# A minibinder against the G domain of MnmE

The target was the TrmE-type G domain of the tRNA modification GTPase MnmE from Geobacter sulfurreducens.

Target sequence: GVAVLIAGKPNVGKSSLLNTLLQEKRAIVTSVPGTTRDIIEEVVNIRGLPLRMIDTAGIRDTEDIVEKEGVRLTLEKIPEADLVLLVIDGSRPLDEDDRMILSALAGKRLILVENKCDLPRAVQIPDELVLMPRVTVSTSRGDGIDELKESIFQTFI

Starting binder sequence: QRKLTTKELSELYRREIKTLVAIYREAKRRLGGEEVARIKRELKAINMAAFKRHIVLLKAARRREAQ

Structure prediction before any mutation:
């Protein structure tokens, strides 16, 4: 499967997005050679395309910690990803935490997920991101989720 | 031909994106809005093709490095 990281600063809706995508998930139990325990991975199935969602526990845990620590934890997982879903809050201008994460994503394949489209839009997309695939969503309402799934699917077919 | 590492592939993609963004910025400085919109669409298509190619190569490189 494709290793997918959901990245973004705290409170942009990473956990909500993950939970929305996991509504179609299957837990896959795999045996690791040379060990006595199975590993459970969270896999999202999009039209037959299995996505291995990496660091899902970290996403759920980081929603409650200080912004700087949450950013650092996100940055540590970037090397493992095949694809990054970079989540930004569409109702607010980008700040230094967003820019720090974006800087660390240089050279990574990403889809920009502009969340909170149910609120008045205030984000300005910098030139560095203008050429990237971008989907606007509201994880609280479920708006744009099918379009996000289509964008992910079309990236890999 | 030598197979590239995950780090090398990421650097190549970074350079490709940087080049495309520079072209976009130059178009914004020199051209009218209609022509800039056309160039933006073309650059997005180029980036999508590069994006797909690099994901395939990256996945193969990860498999080699995990051995």

All structures and binding effects described here were predicted by computation, and none was measured.

## The target's Ala106–Arg109 loop

Threonine in place of the binder's Tyr13, with aspartate in place of Arg14, made the modelled interaction much weaker than in the starting design, which remained the reference. The original pair had covered target residues Ala106 to Arg109, and the variant could not be placed reliably. Shorter side chains may have left that loop unsupported.

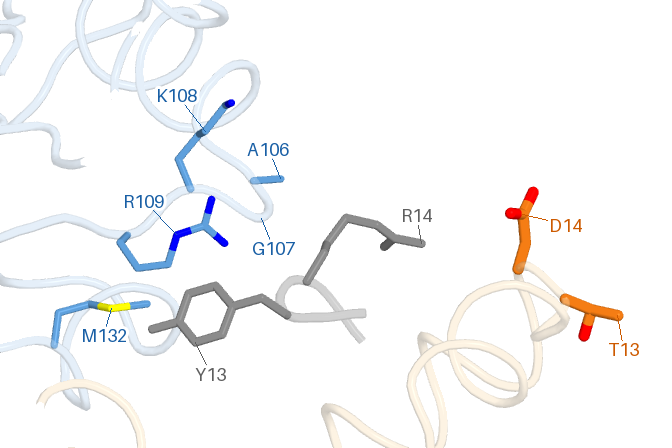
Threonine and aspartate in place of Tyr13 and Arg14, overlaid on the reference pose by target Ala106 to Arg109, with old side chains gray, new ones orange and target residues blue. Only one of the repeated predictions is pictured each time, with dashes for its possible hydrogen bonds; a bond that most other predictions lack is treated as absent in the text.

## The target's Asp127–Pro133 loop

Lysine in place of Arg25 was predicted to be deleterious. Arginine had formed salt bridges with target Asp127 and Glu128, whereas lysine still touched Asp127 but paired only with Glu128. The broad guanidinium group probably spanned neighbouring carboxylates better than an amine could.

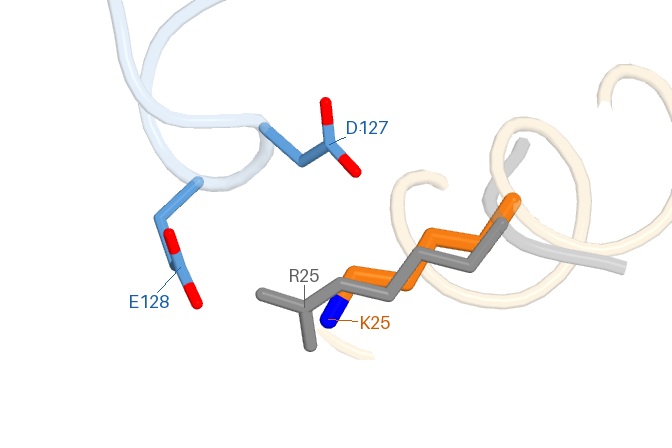
Lysine in place of Arg25, beside target Asp127 and Glu128.

With tryptophan in place of Lys44, computed binding went down. Both side chains rested against target Leu131, and the design added contacts elsewhere, including binder Met48 with target Met132. The contacts did not explain the decline.

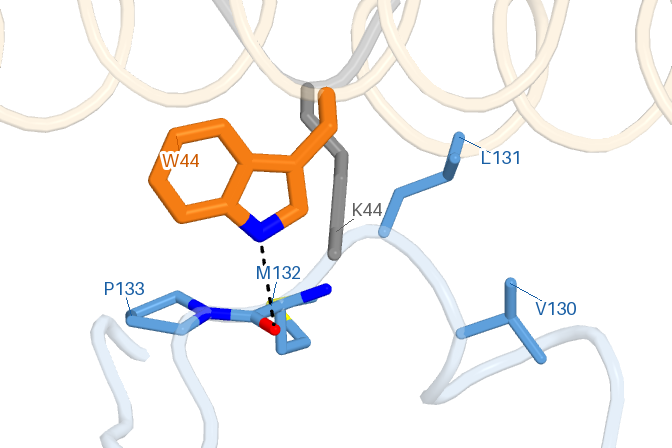
Tryptophan in place of Lys44, near target Val130 to Pro133.

Tyrosine in place of Ile17 made the modelled interaction much stronger, and this design became the reference. Isoleucine had touched only Met132 on the target. Tyrosine also reached Glu128 and Leu131 and hydrogen-bonded to the Glu128 backbone. Its ring appeared to suit the loop's nonpolar side chains while carrying a hydroxyl to the exposed main chain.

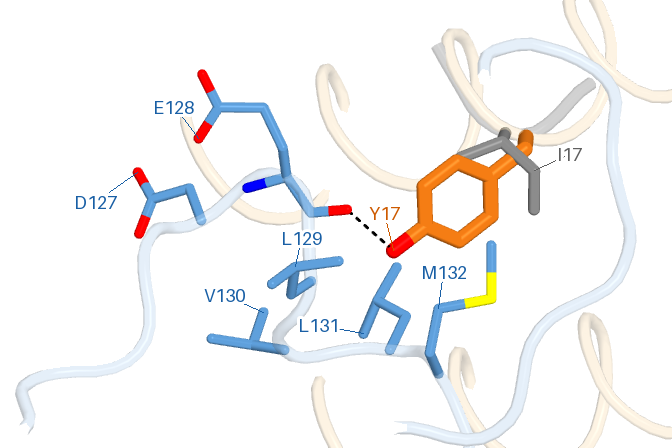
Tyrosine in place of Ile17, with target Asp127 to Met132.

## The target's C-terminal end and Asp82

The design with lysine in place of Ile55 was expected to be a weaker binder. Lysine retained contact with target Arg109 and Phe156 and added a hydrogen bond to the Phe156 backbone, but binder Tyr13 lost some packing. Placing a positive charge beside target Arg109 may have cost more than the bond returned.

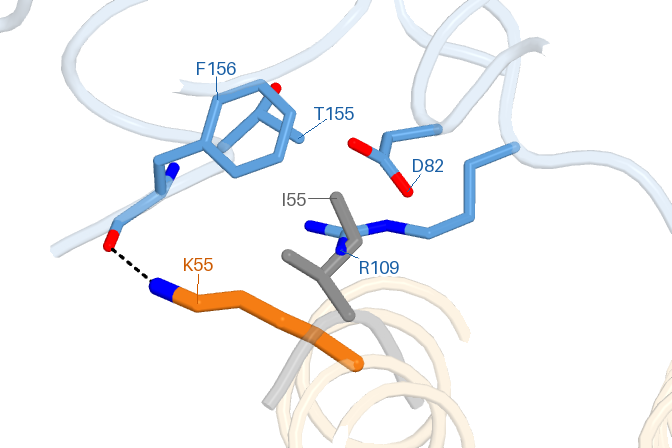
Lysine in place of Ile55, near target Arg109 and Phe156.

Isoleucine in place of Lys52 and arginine in place of Leu58 sent computed binding sharply down. Lys52 had bonded to the backbone of target Gln154 and lain against Thr155, while Leu58 had touched target Asp82. No dependable pose emerged, and the mutations' effects could not be separated.

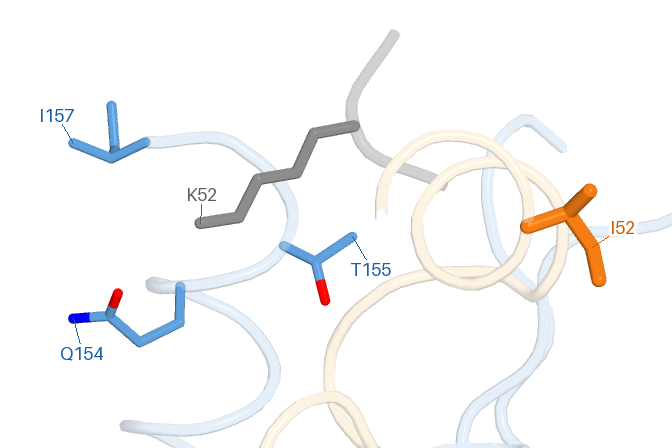
Isoleucine in place of Lys52, overlaid on the reference pose by target Gln154, Thr155 and Ile157.

## The binder's first helix

Arginine in place of Tyr17 was predicted to be strongly deleterious. It kept contact with target Met132 and bonded to the Lys108 backbone, but gave up tyrosine's interactions with Glu128 and Leu131. A hydrogen bond elsewhere apparently could not replace the ring's fit against this loop.

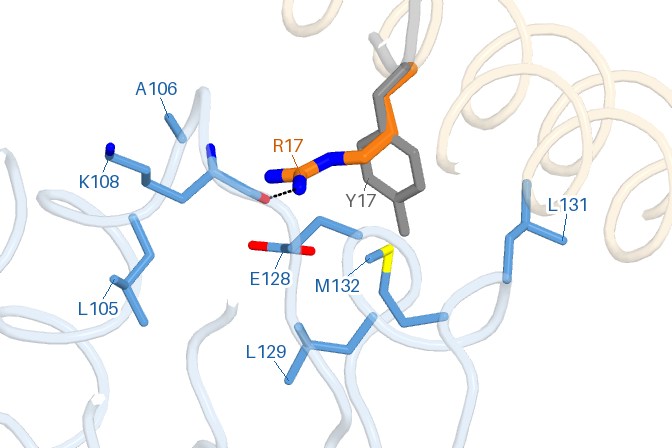
Arginine in place of Tyr17, among target Lys108, Glu128, Leu131 and Met132.

With arginine in place of Tyr13, glutamine in place of Arg14 and lysine in place of Val21, the modelled interaction got much weaker. The binder's Tyr13 and Arg14 had lined the target's Ala106–Arg109 loop, and its Val21 had met target Asp127 and Glu128. The variant's placement was uncertain, so repulsion between its Arg13 and the basic loop was only a possible cause.

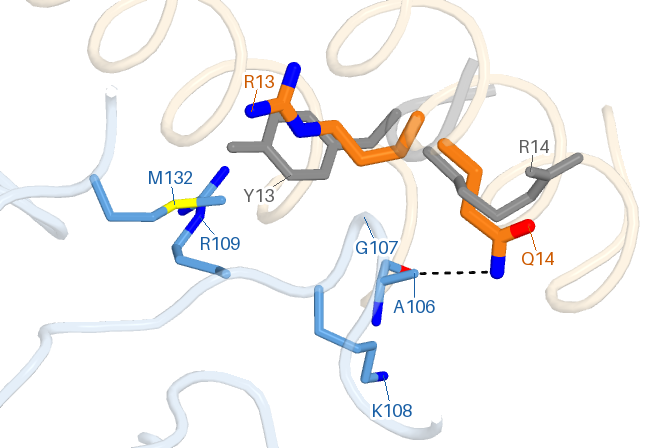
Arginine and glutamine in place of Tyr13 and Arg14, with target Ala106 to Arg109 and Met132.

## The binder's second helix

Alanine in place of Asn47, together with phenylalanine in place of Leu58, lowered computed binding greatly. Alanine could not reproduce asparagine's hydrogen bond to the backbone of target Leu131, and phenylalanine lay against target Arg109 instead of Asp82. The missing bond was a plausible cause, though neither mutation was tested alone.

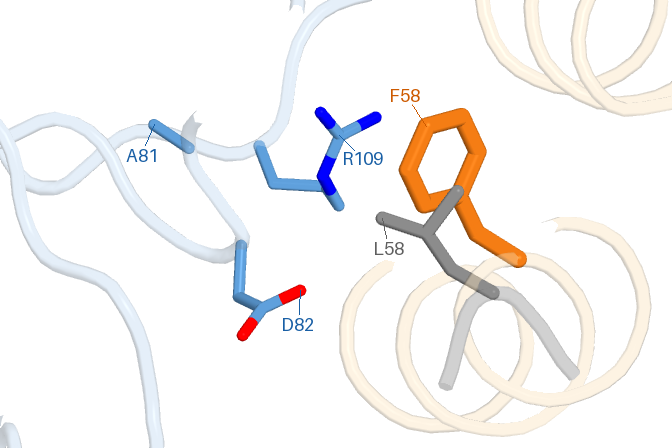
Phenylalanine in place of Leu58, near target Ala81, Asp82 and Arg109.

Tyrosine in place of Leu58, arginine in place of Lys59 and lysine in place of Arg62 were together predicted to be beneficial, and all joined Tyr17 in the reference. Tyr58 traded contact with target Asp82 for packing against Arg109 and a hydrogen bond to the Pro79 backbone. Where Lys59 had only grazed target Val2, arginine settled against it, bonded to the Gly1 backbone and formed a salt bridge with Asp82. Lys62 kept its predecessor's salt bridge to target Asp82 and bonded to the Glu80 backbone. This richer polar network probably helped, but no single mutation could be credited.

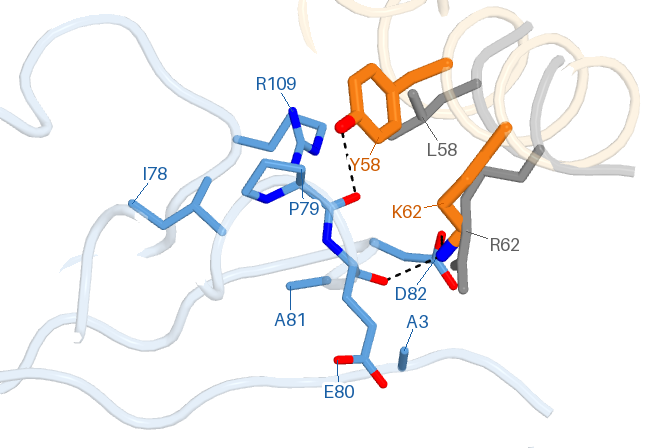
Lysine in place of Arg62 and tyrosine in place of Leu58, with target Pro79 to Asp82 and Arg109.

## Contacts across both binder helices

Computed binding went down with alanine in place of Arg14, lysine in place of Tyr17 and tyrosine in place of Phe51. Ala14 touched target Ala106, which arginine had only brushed in this reference. Tyr51 bonded to the backbone of target Leu110 but lost contact with Met132. Lys17 bonded to the backbone of target Ala106 and Lys108 while leaving Glu128 and Leu131, much as arginine had, which suggested that losing the ring contributed.

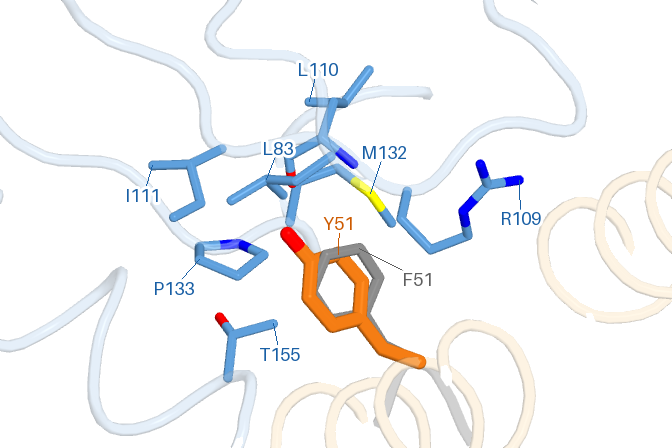
Tyrosine in place of Phe51, among target Arg109, Leu110, Pro133 and Thr155.

A design with methionine in place of Tyr24, glutamate in place of Tyr58 and leucine in place of Arg59 was expected to be a much weaker binder. It had no trustworthy pose. Tyr24 had covered target Asp127 and Val130, Tyr58 had bonded to target Pro79, and Arg59 had paired with target Asp82. Removing a positive charge and adding a negative one near that aspartate was probably unfavourable.

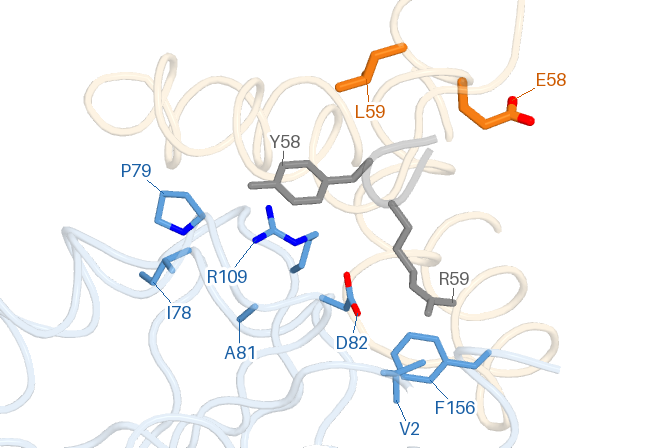
Leucine in place of Arg59 and glutamate in place of Tyr58, overlaid on the reference pose by target Val2, Pro79, Asp82 and Arg109.

Lysine in place of Tyr17, tyrosine in place of Val21 and glutamate in place of Ile55 greatly weakened the modelled interaction. Tyr17 and Val21 had both met target Glu128, and Ile55 had rested on target Arg109 and Phe156. Added charge or bulk may have disrupted these patches, but the pose was too uncertain to tell.

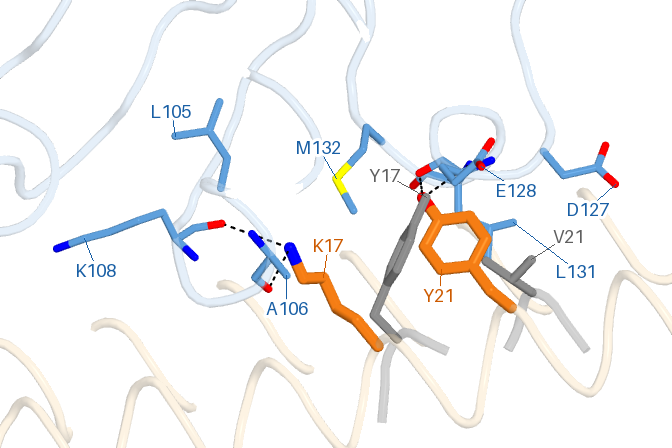
Tyrosine in place of Val21 and lysine in place of Tyr17, near target Asp127, Glu128, Leu131 and Met132.

Tyrosines in place of both Arg14 and Arg59 were predicted to be deleterious. Tyr14 sat more fully on target Ala106 and Gly107 than arginine had. Tyr59 retained contact with target Val2 but lost the Asp82 salt bridge and the Gly1 hydrogen bond, the likelier source of the penalty.

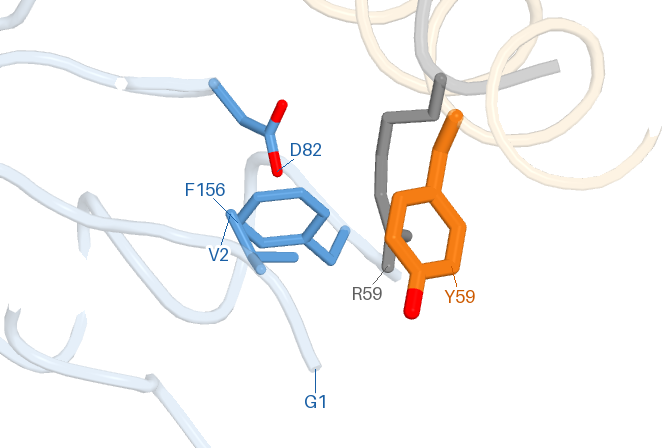
Tyrosine in place of Arg59, beside target Gly1, Val2 and Asp82.

Methionine in place of Tyr13 and tyrosine in place of Met48 left computed binding about level. Met13 spanned target Gly107 to Arg109, where the reference's tyrosine had touched only Gly107. Tyr48 stayed on target Pro133 and added a bond to the Thr155 backbone. Packing lost by binder Phe51 and His54 may have offset these gains, and neither mutation was kept.

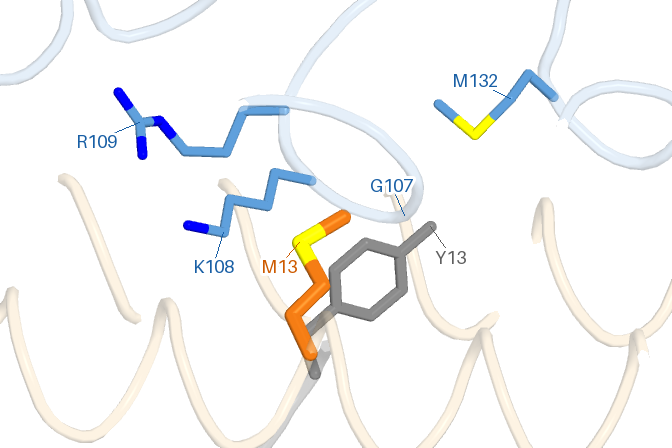
Methionine in place of Tyr13, with target Gly107 to Arg109 and Met132.

With phenylalanine in place of Tyr17, leucine in place of Ile55 and arginine in place of Lys62, the modelled interaction got weaker. Phe17 preserved most of the ring's packing but had no hydroxyl for the backbone of target Glu128. Leu55 kept isoleucine's partners and added target Asp82. Arg62 still paired with that aspartate but approached the target's positively charged Arg52. Either the lost bond or charge repulsion could have contributed.

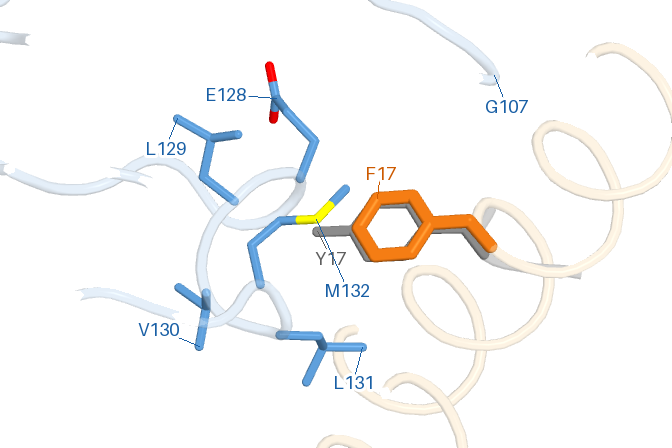
Phenylalanine in place of Tyr17, near target Glu128, Leu131 and Met132.

## Around the target's Arg109

Glutamine in place of His54 was predicted to be neutral and was not carried forward. Both residues lay against target Arg109, suggesting that this contact did not require a ring.

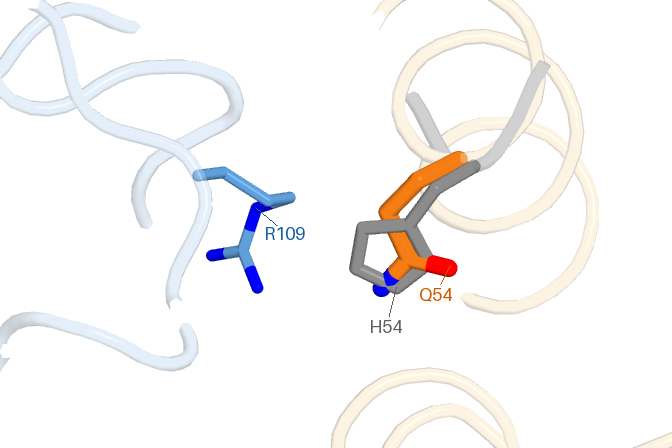
Glutamine in place of His54, beside target Arg109.

With tyrosine in place of Arg14 and methionine in place of Phe51, computed binding went up, making this design the reference. Tyr14 again turned a glancing contact with target Ala106 and Gly107 into packing, and binder Ser10 and Tyr13 gained contacts on the same loop. Met51 kept target Arg109 and Pro133 but lost Leu110, Met132 and Thr155. Better coverage of the Ala106–Arg109 loop may have outweighed those losses, although neither mutation was isolated.

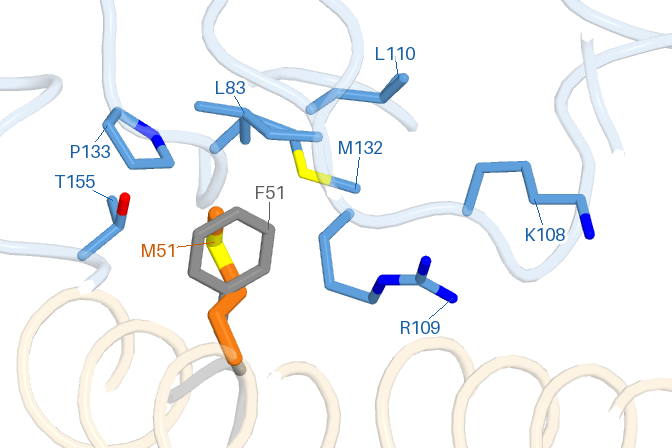
Methionine in place of Phe51, among target Arg109, Leu110, Met132, Pro133 and Thr155.

## The interface as a whole

That last reference was the best design overall and was expected to be a much stronger binder than the start. It differed from the start by Tyr14, Tyr17, Met51, Tyr58, Arg59 and Lys62.

Final binder sequence: QRKLTTKELSELYYREYKTLVAIYREAKRRLGGEEVARIKRELKAINMAAMKRHIVLYRAAKRREAQ

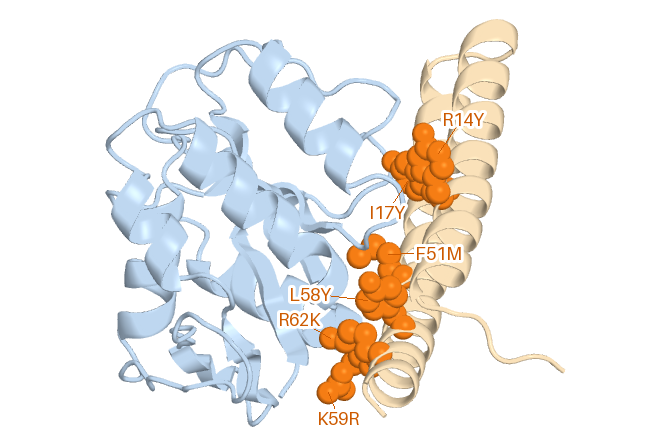
The final complex, with the target pale blue, the binder pale orange and side chains that differ from the start as orange spheres.

The predictions most clearly favoured tyrosine at binder position 17, with its ring against target Leu131 and Met132 and its hydroxyl at the Glu128 backbone. Nearby, they preferred arginine to lysine at binder position 25, facing the acidic pair Asp127 and Glu128. At binder position 55, isoleucine suited target Arg109 and Phe156 better than lysine did.

Evidence from combined mutations favoured large, uncharged side chains at binder positions 13 and 14 over the target's Ala106–Arg109 loop. It also supported binder Asn47 and Tyr58 as hydrogen-bond partners for exposed backbone, Arg59 and Lys62 as positive charges around target Asp82, and a nonpolar residue, not necessarily aromatic, at binder position 51.

The predictions argued against positive charge at binder positions 17 and 55 and tryptophan at 44, and less certainly against short polar residues at 13 and 14 or an acid at 58. Extra contacts alone did not ensure stronger computed binding, and the favoured designs combined packing on the target's loops with backbone hydrogen bonds and complementary charge.